How does a small helical protein hold on to a surface where greasy side chains, exposed backbone and charges of both signs lie close together? That is the problem posed by this site on a TlpA family protein disulfide reductase from Bacillaceae. Covering nonpolar groups is generally favorable, but polar groups that lose their water need new partners.

The target sequence is MFIIDVTILKDKGIMPISFGVEKYEKIENVDDLNMGLEVGELAPEIDLLDMEGNTQKLSELRGKKVLLNFWASWCGPCEIEMPHMEKLYQKYKDEGFAVFAVNMSQSERNDDDAEKFVKRHELTFPIPMDRDGVVSRDYDVVGYPTSYFIDSDGVIRHIVLGTLDEEYLENQILKLP

The starting binder, a 78-residue minibinder, is MSRRERLRERFRRIREENPDFYRVLRVAIRLRVEESGEDLESFHRERYRERLVEFFGFSEEFADFMVEEVFREVLEEQ

Modelled complex:
Amino acid sequence: MFIIDVTILKDKGIMPISFGVEKYEKIENVDDLNMGLEVGELAPEIDLLDMEGNTQKLSELRGKKVLLNFWASWCGPCEIEMPHMEKLYQKYKDEGFAVFAVNMSQSERNDDDAEKFVKRHELTFPIPMDRDGVVSRDYDVVGYPTSYFIDSDGVIRHIVLGTLDEEYLENQILKLP
Amino acid sequence: MSRRERLRERFRRIREENPDFYRVLRVAIRLRVEESGEDLESFHRERYRERLVEFFGFSEEFADFMVEEVFREVLEEQ
């Protein structure tokens, strides 16, 4: 697994930061959970337009396991993981797996950079566009890529900062209830 | 070198060796300053400190230093 490489933090040593349990049991009393950004909380709503102008709401993915991913086109580690995400999306999309890949539009250098990126990598999962920076603020996004693994009830089960390798990603998909 | 000078040098190295980290942090703080203005200064800075500690494993002191430096830079450009 590759977490964001921050060699400039060598005094501290950078460990992969990974939240959640390796085996995920279903949570029964979901209605009693707090909404928030921690493992075990209900993920806050995201309501954005994608590149084609279609509405994309995180709440409409209830019933599916969700990879929520925050990325930008200039982000090298984001680019490294996108083929893995696309491959596994294609493999599991008909088995209740969704990718919700939010573009950090306020961080993009040029207006069409995200579109060029999506075309270059032939990405087929939805790309909601955070044009106004609301989602970036609501999720306190301070690093790319940041990934939230969300179960079928909308509960955050795992959070990863940094690049997802294919084996790790597939394992997390299979563990999510 | 004083403690503050060591923190400044460490942050300078981060900006040189991982400019993408600095870019992301600066965008996040800029968006908050643009939304909240003066009300941003105390409680939003604490939130970003907490995220830097939690996600990157920085010390609270260094996280505070970085947030304050970027906050100052963003305000000076307003």
């Amino acid at each position: 697994m590759f977490i964001i490489d921050v060699t400039i933090l060598k005094d501290k040593g950078i460990m992969p930061i990974s939240f959640g349990v390796e085996k995920y049991e279903k949570i029964e009393n979901v209605d009693d959970l707090n909404m928030g950004l921690e493992v075990g909380e209900l993920a806050p709503e995201i309501d954005l337009l994608d590149m084609e102008g279609n509405t994309q709401k995180l709440s409409e993915l209830r019933g599916k396991k969700v990879l929520l991913n925050f990325w930008a086109s200039w982000c090298g580690p984001c680019e490294i993981e996108m083929p893995h995400m696309e491959k596994l999306y294609q493999k599991y999309k008909d088995e209740g797996f969704a990718v919700f890949a939010v573009n950090m539009s306020q961080s993009e250098r040029n207006d069409d950079d995200a579109e060029k990126f999506v075309k270059r990598h032939e990405l087929t999962f939805p790309i909601p566009m955070d044009r106004d920076g609301v989602v970036s603020r609501d999720y306190d996004v301070v690093g790319y890529p940041t990934s939230y693994f969300i179960d079928s009830d909308g509960v955050i089960r795992h959070i990863v900062l940094g690049t997802l390798d294919e084996e790790y990603l597939e394992n997390q998909i299979l563990k999510l209830p | 070198m004083s403690r503050r000078e060591r923190l400044r040098e460490r942050f300078r190295r981060i900006r040189e060796e991982n400019p993408d980290f600095y870019r992301v942090l600066r965008v996040a703080i800029r968006l908050r300053v643009e939304e909240s203005g003066e009300d941003l200064e105390s409680f939003h800075r604490e939130r970003y400190r907490e995220r830097l500690v939690e996600f990157f494993g920085f010390s609270e002191e260094f996280a505070d230093f970085m947030v304050e430096e970027v906050f100052r830079e963003v305000l000076e450009e307003q």

Nothing here has been measured: the structures and outcomes all come from a predictive model. The binder's second helix runs past the target's W74, Q106 and R137, and its third past D140, V142 and L161. Each mutant is made from, and compared with, the best design so far, called the working design. Edits always refer to binder residues.

What does I14Q+L31T+R47K do to the starting design? The mutant is inferior by the score, and the model cannot place it reliably on the target. L31, in the second helix, lies against the target's Q106, G133 and R137, while R47, in the third, forms a salt bridge with its D140. I14 makes no lasting contact. Threonine offers less nonpolar surface and lysine fewer hydrogen-bonding groups, but their effects cannot be separated. The starting design stays.

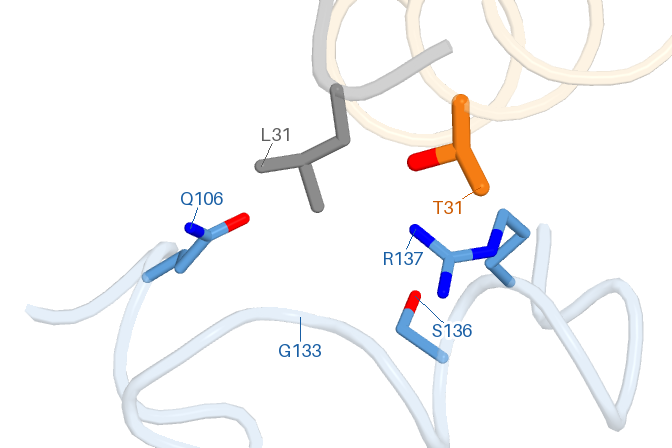
L31T beside the target's Q106, G133 and R137, with the old side chain gray, the new one orange and target residues blue. Dashes in these pictures mark polar contacts in a single prediction; some don't hold up in repeat predictions, and the text doesn't count them.

How does E17D+R51Q fare? Computed binding goes down, with no dependable docked structure, and the edits are dropped. E17, in the first helix, only grazes the target's K10. R51, in the third, rests on the target's L37, D140 and V142 and hydrogen bonds to Y148 and the backbone of Y139. A shorter, neutral glutamine probably cannot span all this, making R51Q the likelier cause.

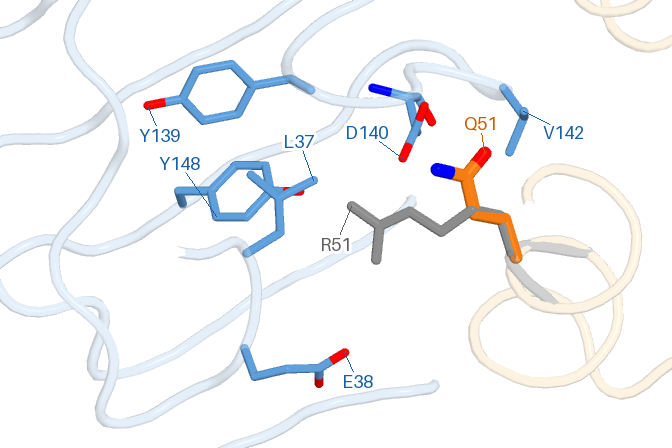
R51Q overlaid on the earlier pose, with the target's Y139, D140, V142 and Y148.

What follows from E54Q alone? Computed binding goes up sharply. E54, in the third helix, touches the target's F19 but also puts a negative charge near its E38. Glutamine is about the same size and neutral, and merely brushes E38. Relief of repulsion appears to outweigh the lost F19 contact. This mutant becomes the working design.

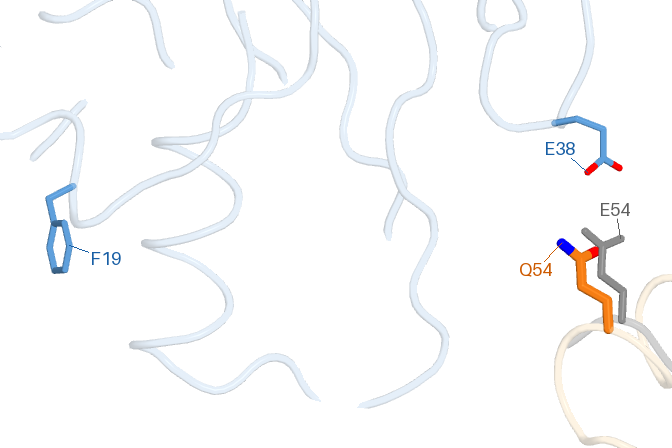
E54Q with the target's F19 and E38.

What about R32W? It is far inferior by the score, and its position on the target becomes uncertain. From the second helix, R32 lies along the target's R137, hydrogen bonds to that residue's backbone and pairs with D140, despite the like charge of R137 nearby. Tryptophan is rigid and uncharged, so it presumably cannot reproduce this arrangement. R32 is kept.

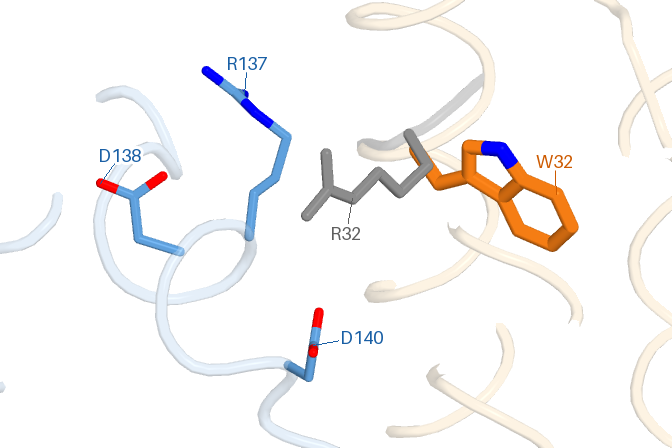
R32W superimposed on the earlier pose, near the target's R137 and D140.

Does F43I make a difference? The score is essentially level. Neither side chain at this third-helix position keeps contact with the target, which fits the result. Elsewhere the binder's R23 comes to rest against the target's R109, without evident benefit. The edit is not adopted.

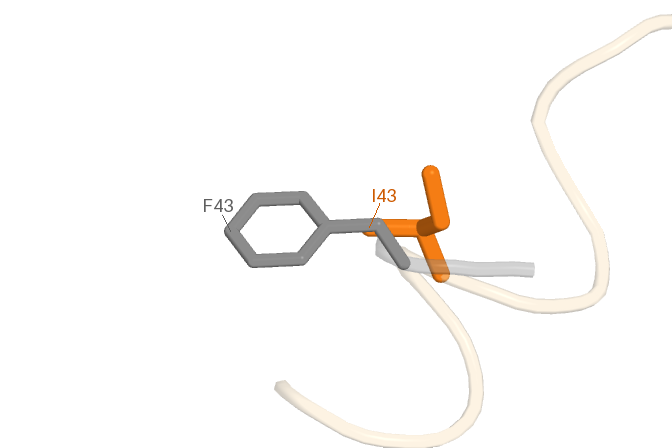
F43I, with no target residue near enough to draw.

What is the effect of R23K+L25T, both in the second helix? Computed binding goes down steeply, and no convincing pose emerges. R23 leans on the target's W74 and hydrogen bonds to the S107 backbone, though it is close to the positive R109. L25 just reaches the target's V142. Lysine keeps the charge while giving up arginine's flat end, and threonine suits helices less well than leucine. Either could matter, and neither is retained.

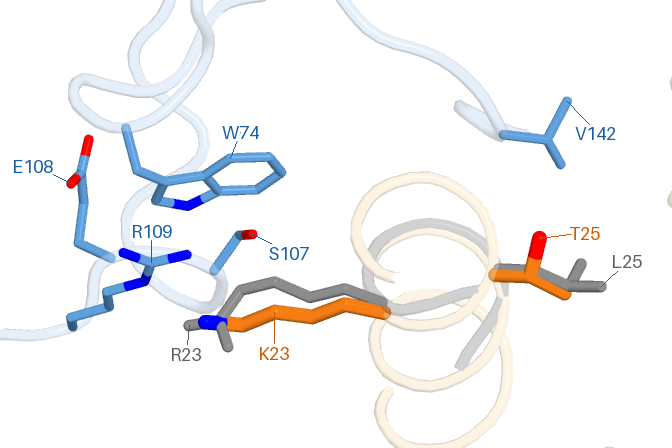
R23K+L25T laid onto the earlier pose, with the target's W74, S107, R109 and V142.

How does N18D+E50R+F56Y compare? It is superior by the score, by a wide margin. In the third helix, position 50 goes from no stable contact to a salt bridge with the target's E38. Y56 keeps phenylalanine's contact with the target's L161 and adds a hydrogen bond to the V142 backbone, as its hydroxyl allows. Loop position 18 stays out of the interface. The new polar contacts are plausible causes, though neither is isolated. All three edits enter the working design.

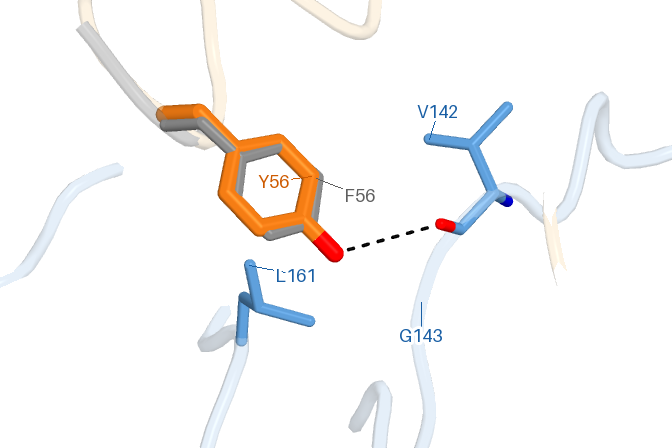
F56Y with the target's V142, G143 and L161.

What happens with V27N+L31N+Y48W? Computed binding goes down a long way, and the edits are discarded. V27 sits against the target's Q106 and S107, which N27 hardly reaches. N31 hydrogen bonds to Q106 and still touches G133, but loses R137. W48, in the third helix, keeps tyrosine's contacts with the target's D140 and V142 and adds a hydrogen bond to D140. The binder shifts, gaining salt bridges with the target's R109 and E38, while its R23 leaves W74, V24 leaves G143 and R30 loses a hydrogen bond to the Q106 backbone. The added polar contacts apparently do not repay the lost fit.

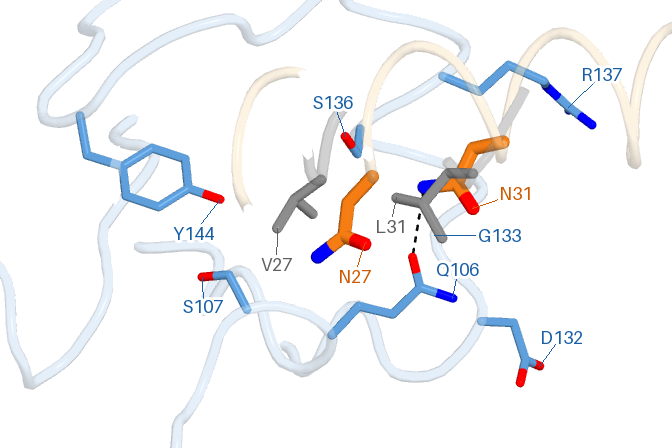
V27N and L31N with the target's Q106, S107, G133 and R137.

Where does D20F leave the design? It is inferior by the score. D20, early in the second helix, touches the target's W74, and phenylalanine touches both W74 and C75. The contacts do not explain the decline, but they show that touching more of the target is no guarantee of a gain. D20 remains.

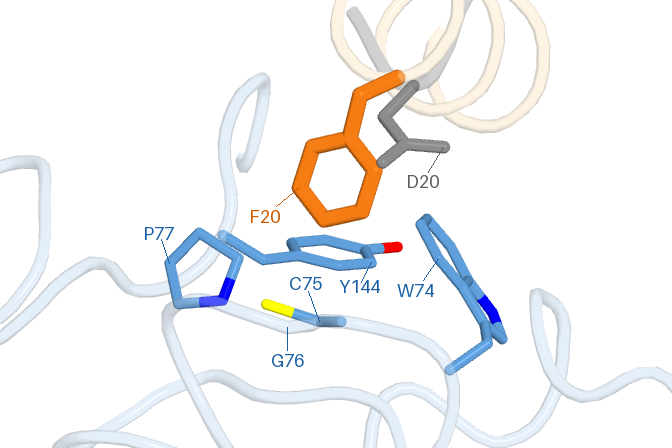
D20F beside the target's W74 and C75.

What comes of L25E+R51Y+Y56R? Computed binding goes down heavily, leaving no trustworthy pose. The edits put a charge in place of L25 near the target's V142, replace R51 and its hydrogen bonds with a stiff ring, and remove the aromatic side chain from the target's L161. Each is a plausible liability, so blame cannot be assigned. The working design stands.

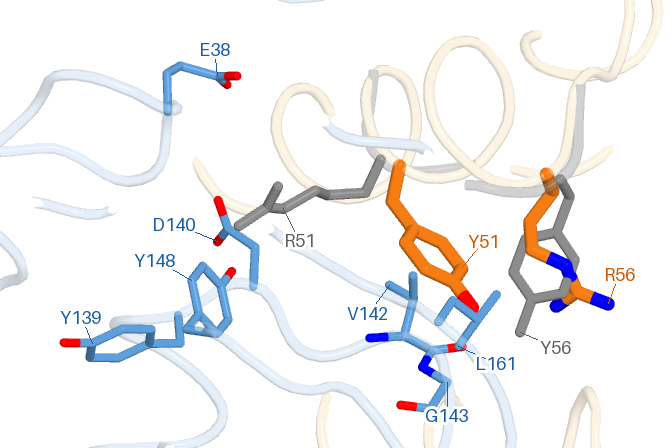
R51Y and Y56R placed on the earlier pose, with the target's Y139, V142, Y148 and L161.

And L31Q+R47M+Y48W? This mutant is much inferior by the score and cannot be docked with confidence. Glutamine makes position 31 polar where leucine covers the target's Q106, G133 and R137. Methionine cannot form R47's salt bridge with the target's D140, and tryptophan adds bulk over D140 and V142. Every polar replacement of L31 so far accompanies a decline, though always alongside other edits. None of these is kept.

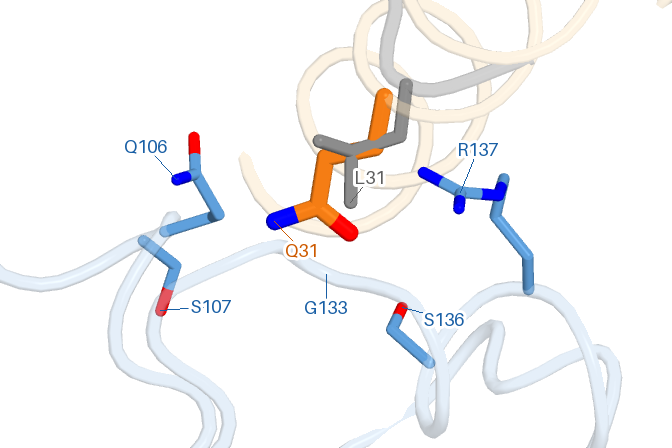
L31Q overlaid on the earlier pose, near the target's Q106, G133 and R137.

Does S59E change anything? Computed binding is about the same. This loop position makes no persistent target contact as serine or glutamate, so the added charge has no evident partner. The binder's R30 loses its hydrogen bond to the target's Q106 backbone at little apparent cost. S59 stays.

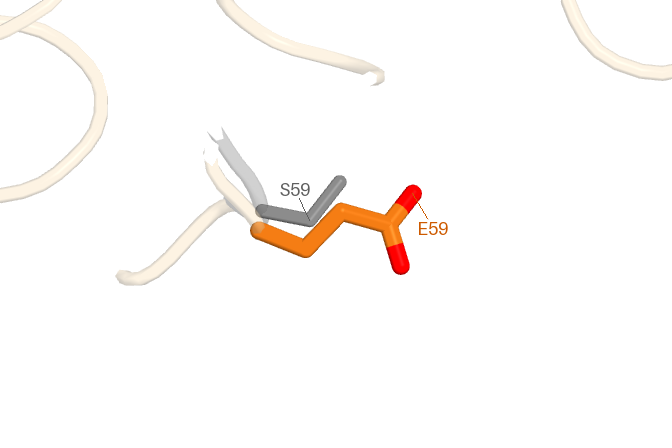
S59E, with no target residue within drawing range.

What does R32I do? Computed binding goes down. Isoleucine only skims the target's R137, and both the backbone hydrogen bond and the D140 salt bridge disappear. The binder's R50 also parts from the target's E38, and R51 from the Y139 backbone. Together with R32W, this suggests that the position needs arginine's reach and polar tip, which hydrophobic bulk cannot supply. The edit is rejected.

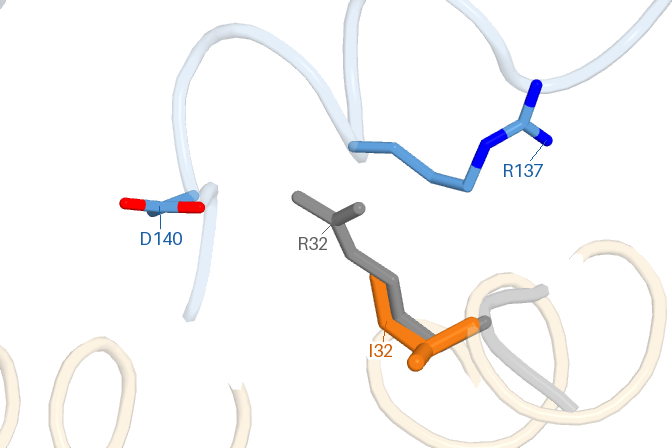
R32I with the target's R137 and D140.

What if Q54E+Y56F restores two starting residues? The result is inferior by the score. The negative charge returns beside the target's E38, and F56 keeps L161 but loses the hydrogen bond to the V142 backbone. The binder's R51 also slips off the target's L37. This agrees with the earlier gain from E54Q, without showing how much the tyrosine hydroxyl contributes. Q54 and Y56 are retained.

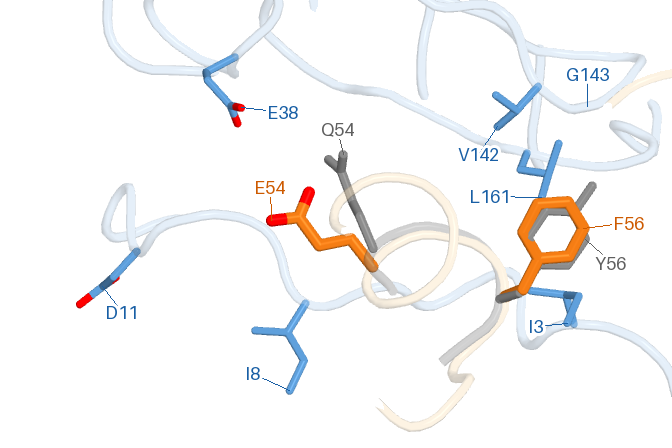
Q54E+Y56F with the target's E38, V142 and L161.

How does R23K+R51L+Y56W turn out? Computed binding goes down markedly, and the model finds no reliable placement. Leucine cannot make R51's hydrogen bonds to the target's Y139 and Y148. Tryptophan changes the ring's size and polar group beside V142 and L161, while lysine keeps a positive charge at a position near R109. Any of these may contribute, and the mutant is set aside.

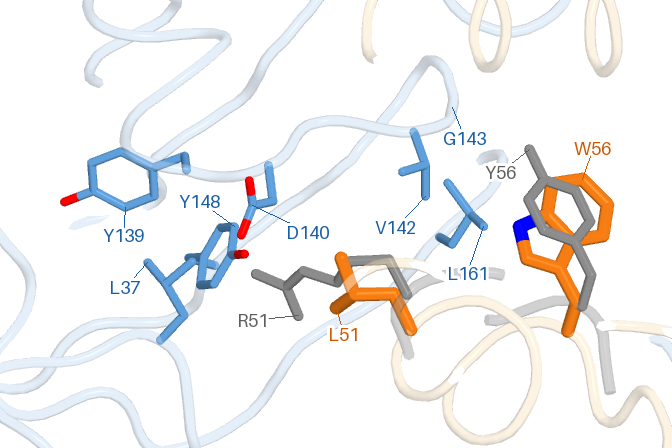
R51L and Y56W superimposed on the earlier pose, with the target's Y139, V142, Y148 and L161.

What is the outcome of R23H+F43I? It is superior by the score. H23 preserves the contact with the target's W74 and the hydrogen bond to the S107 backbone, but no longer meets R109. Histidine is mostly neutral, so it probably relieves repulsion. Position 43 is still away from the target, and F43I alone changed little in an earlier design, which points to R23H. The gain comes even though R50 loses its salt bridge with the target's E38. Both edits join the working design.

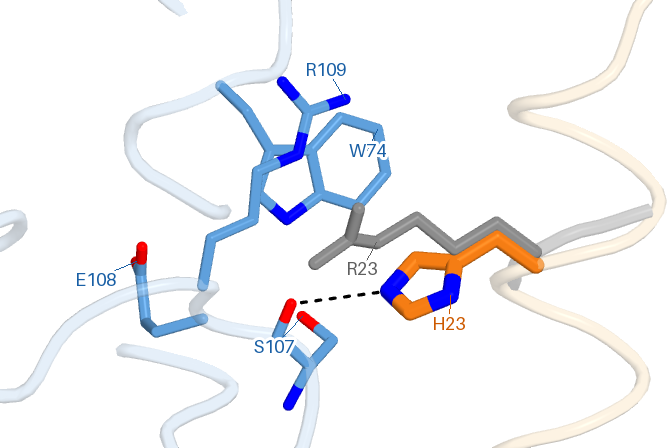
R23H with the target's W74, S107 and R109.

What does L25F+R51K+Q54F bring? Computed binding goes down substantially. F25 now presses on the target's V142, and F54 has no consistent contact. K51 hydrogen bonds to the backbone of the target's Y139 and D140 and still touches D140 and V142, but loses L37 and Y148. The binder's R47 no longer lies against D140, nor L52 against V142. Charge alone may be insufficient at position 51, although crowding by F25 could also contribute. The working design is unchanged.

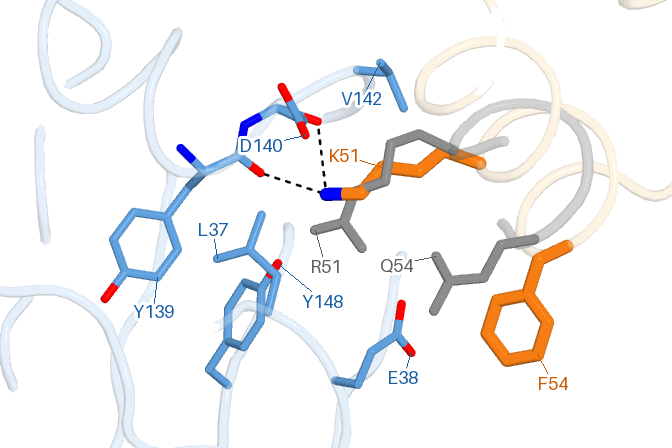
R51K and Q54F with the target's L37, E38, Y139, D140 and Y148.

How does I29L+Y56E perform? It is inferior by the score and is not carried forward. Position 29, in the second helix, stays clear of the target. E56 still touches the target's L161 but loses the hydrogen bond to the V142 backbone. The binder's H23 gains contact with S107, while V24 loses G143 and R51 no longer rests on D140. A carboxylate beside nonpolar side chains is the likelier problem.

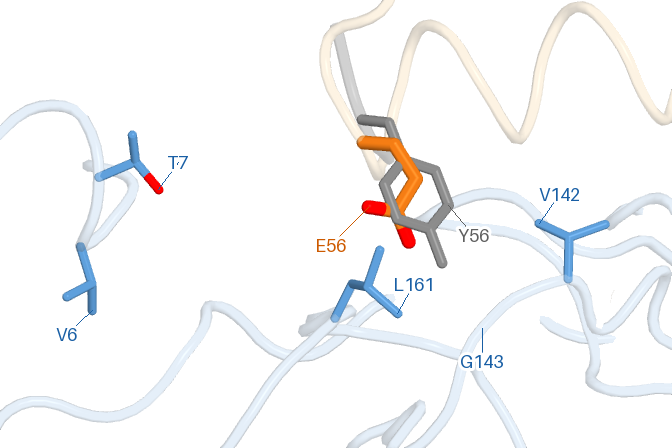
Y56E with the target's V142, G143 and L161.

The best design overall therefore carries N18D+R23H+F43I+E50R+E54Q+F56Y. It is far superior to the start by the score, and its interface is predicted with confidence.

Its sequence is MSRRERLRERFRRIREEDPDFYHVLRVAIRLRVEESGEDLESIHRERYRRRLVQFYGFSEEFADFMVEEVFREVLEEQ

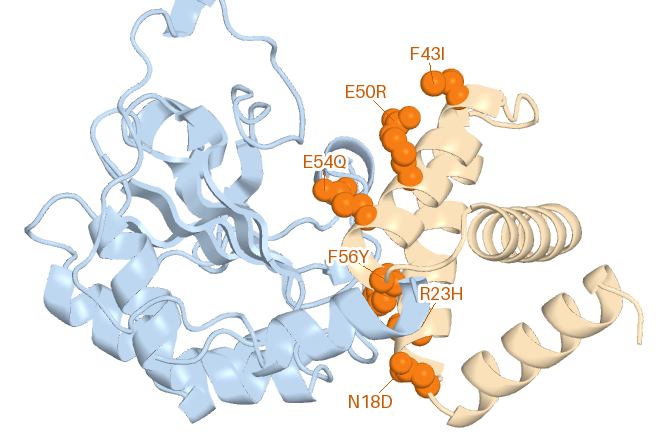
The whole final complex, with the target pale blue, the binder pale orange and side chains that differ from the start as orange spheres.

For this target, the predictions favor arginines around its D140. The clearest case is binder R32, which pairs with D140 and hydrogen bonds to the R137 backbone. R47 also pairs with D140, and R51 reaches Y139 and Y148, although both were only changed alongside other residues. Close packing comes from binder V27 and L31 near the target's Q106, and Y48 over V142. Binder V24 by W74, F55 on I159 and L161, and E35 paired with R137 complete the modelled interface but were never varied.

The predictions also favor a neutral glutamine at binder position 54, beside the target's E38, and probably histidine at 23, near R109. At 56 they lean toward tyrosine, which combines packing on L161 with a backbone hydrogen bond. They argue against an acid at 54, hydrophobic replacements at 32 and phenylalanine at 20, and less directly against polar residues at 27 and 31, charges at 56 or giving up arginine at 51.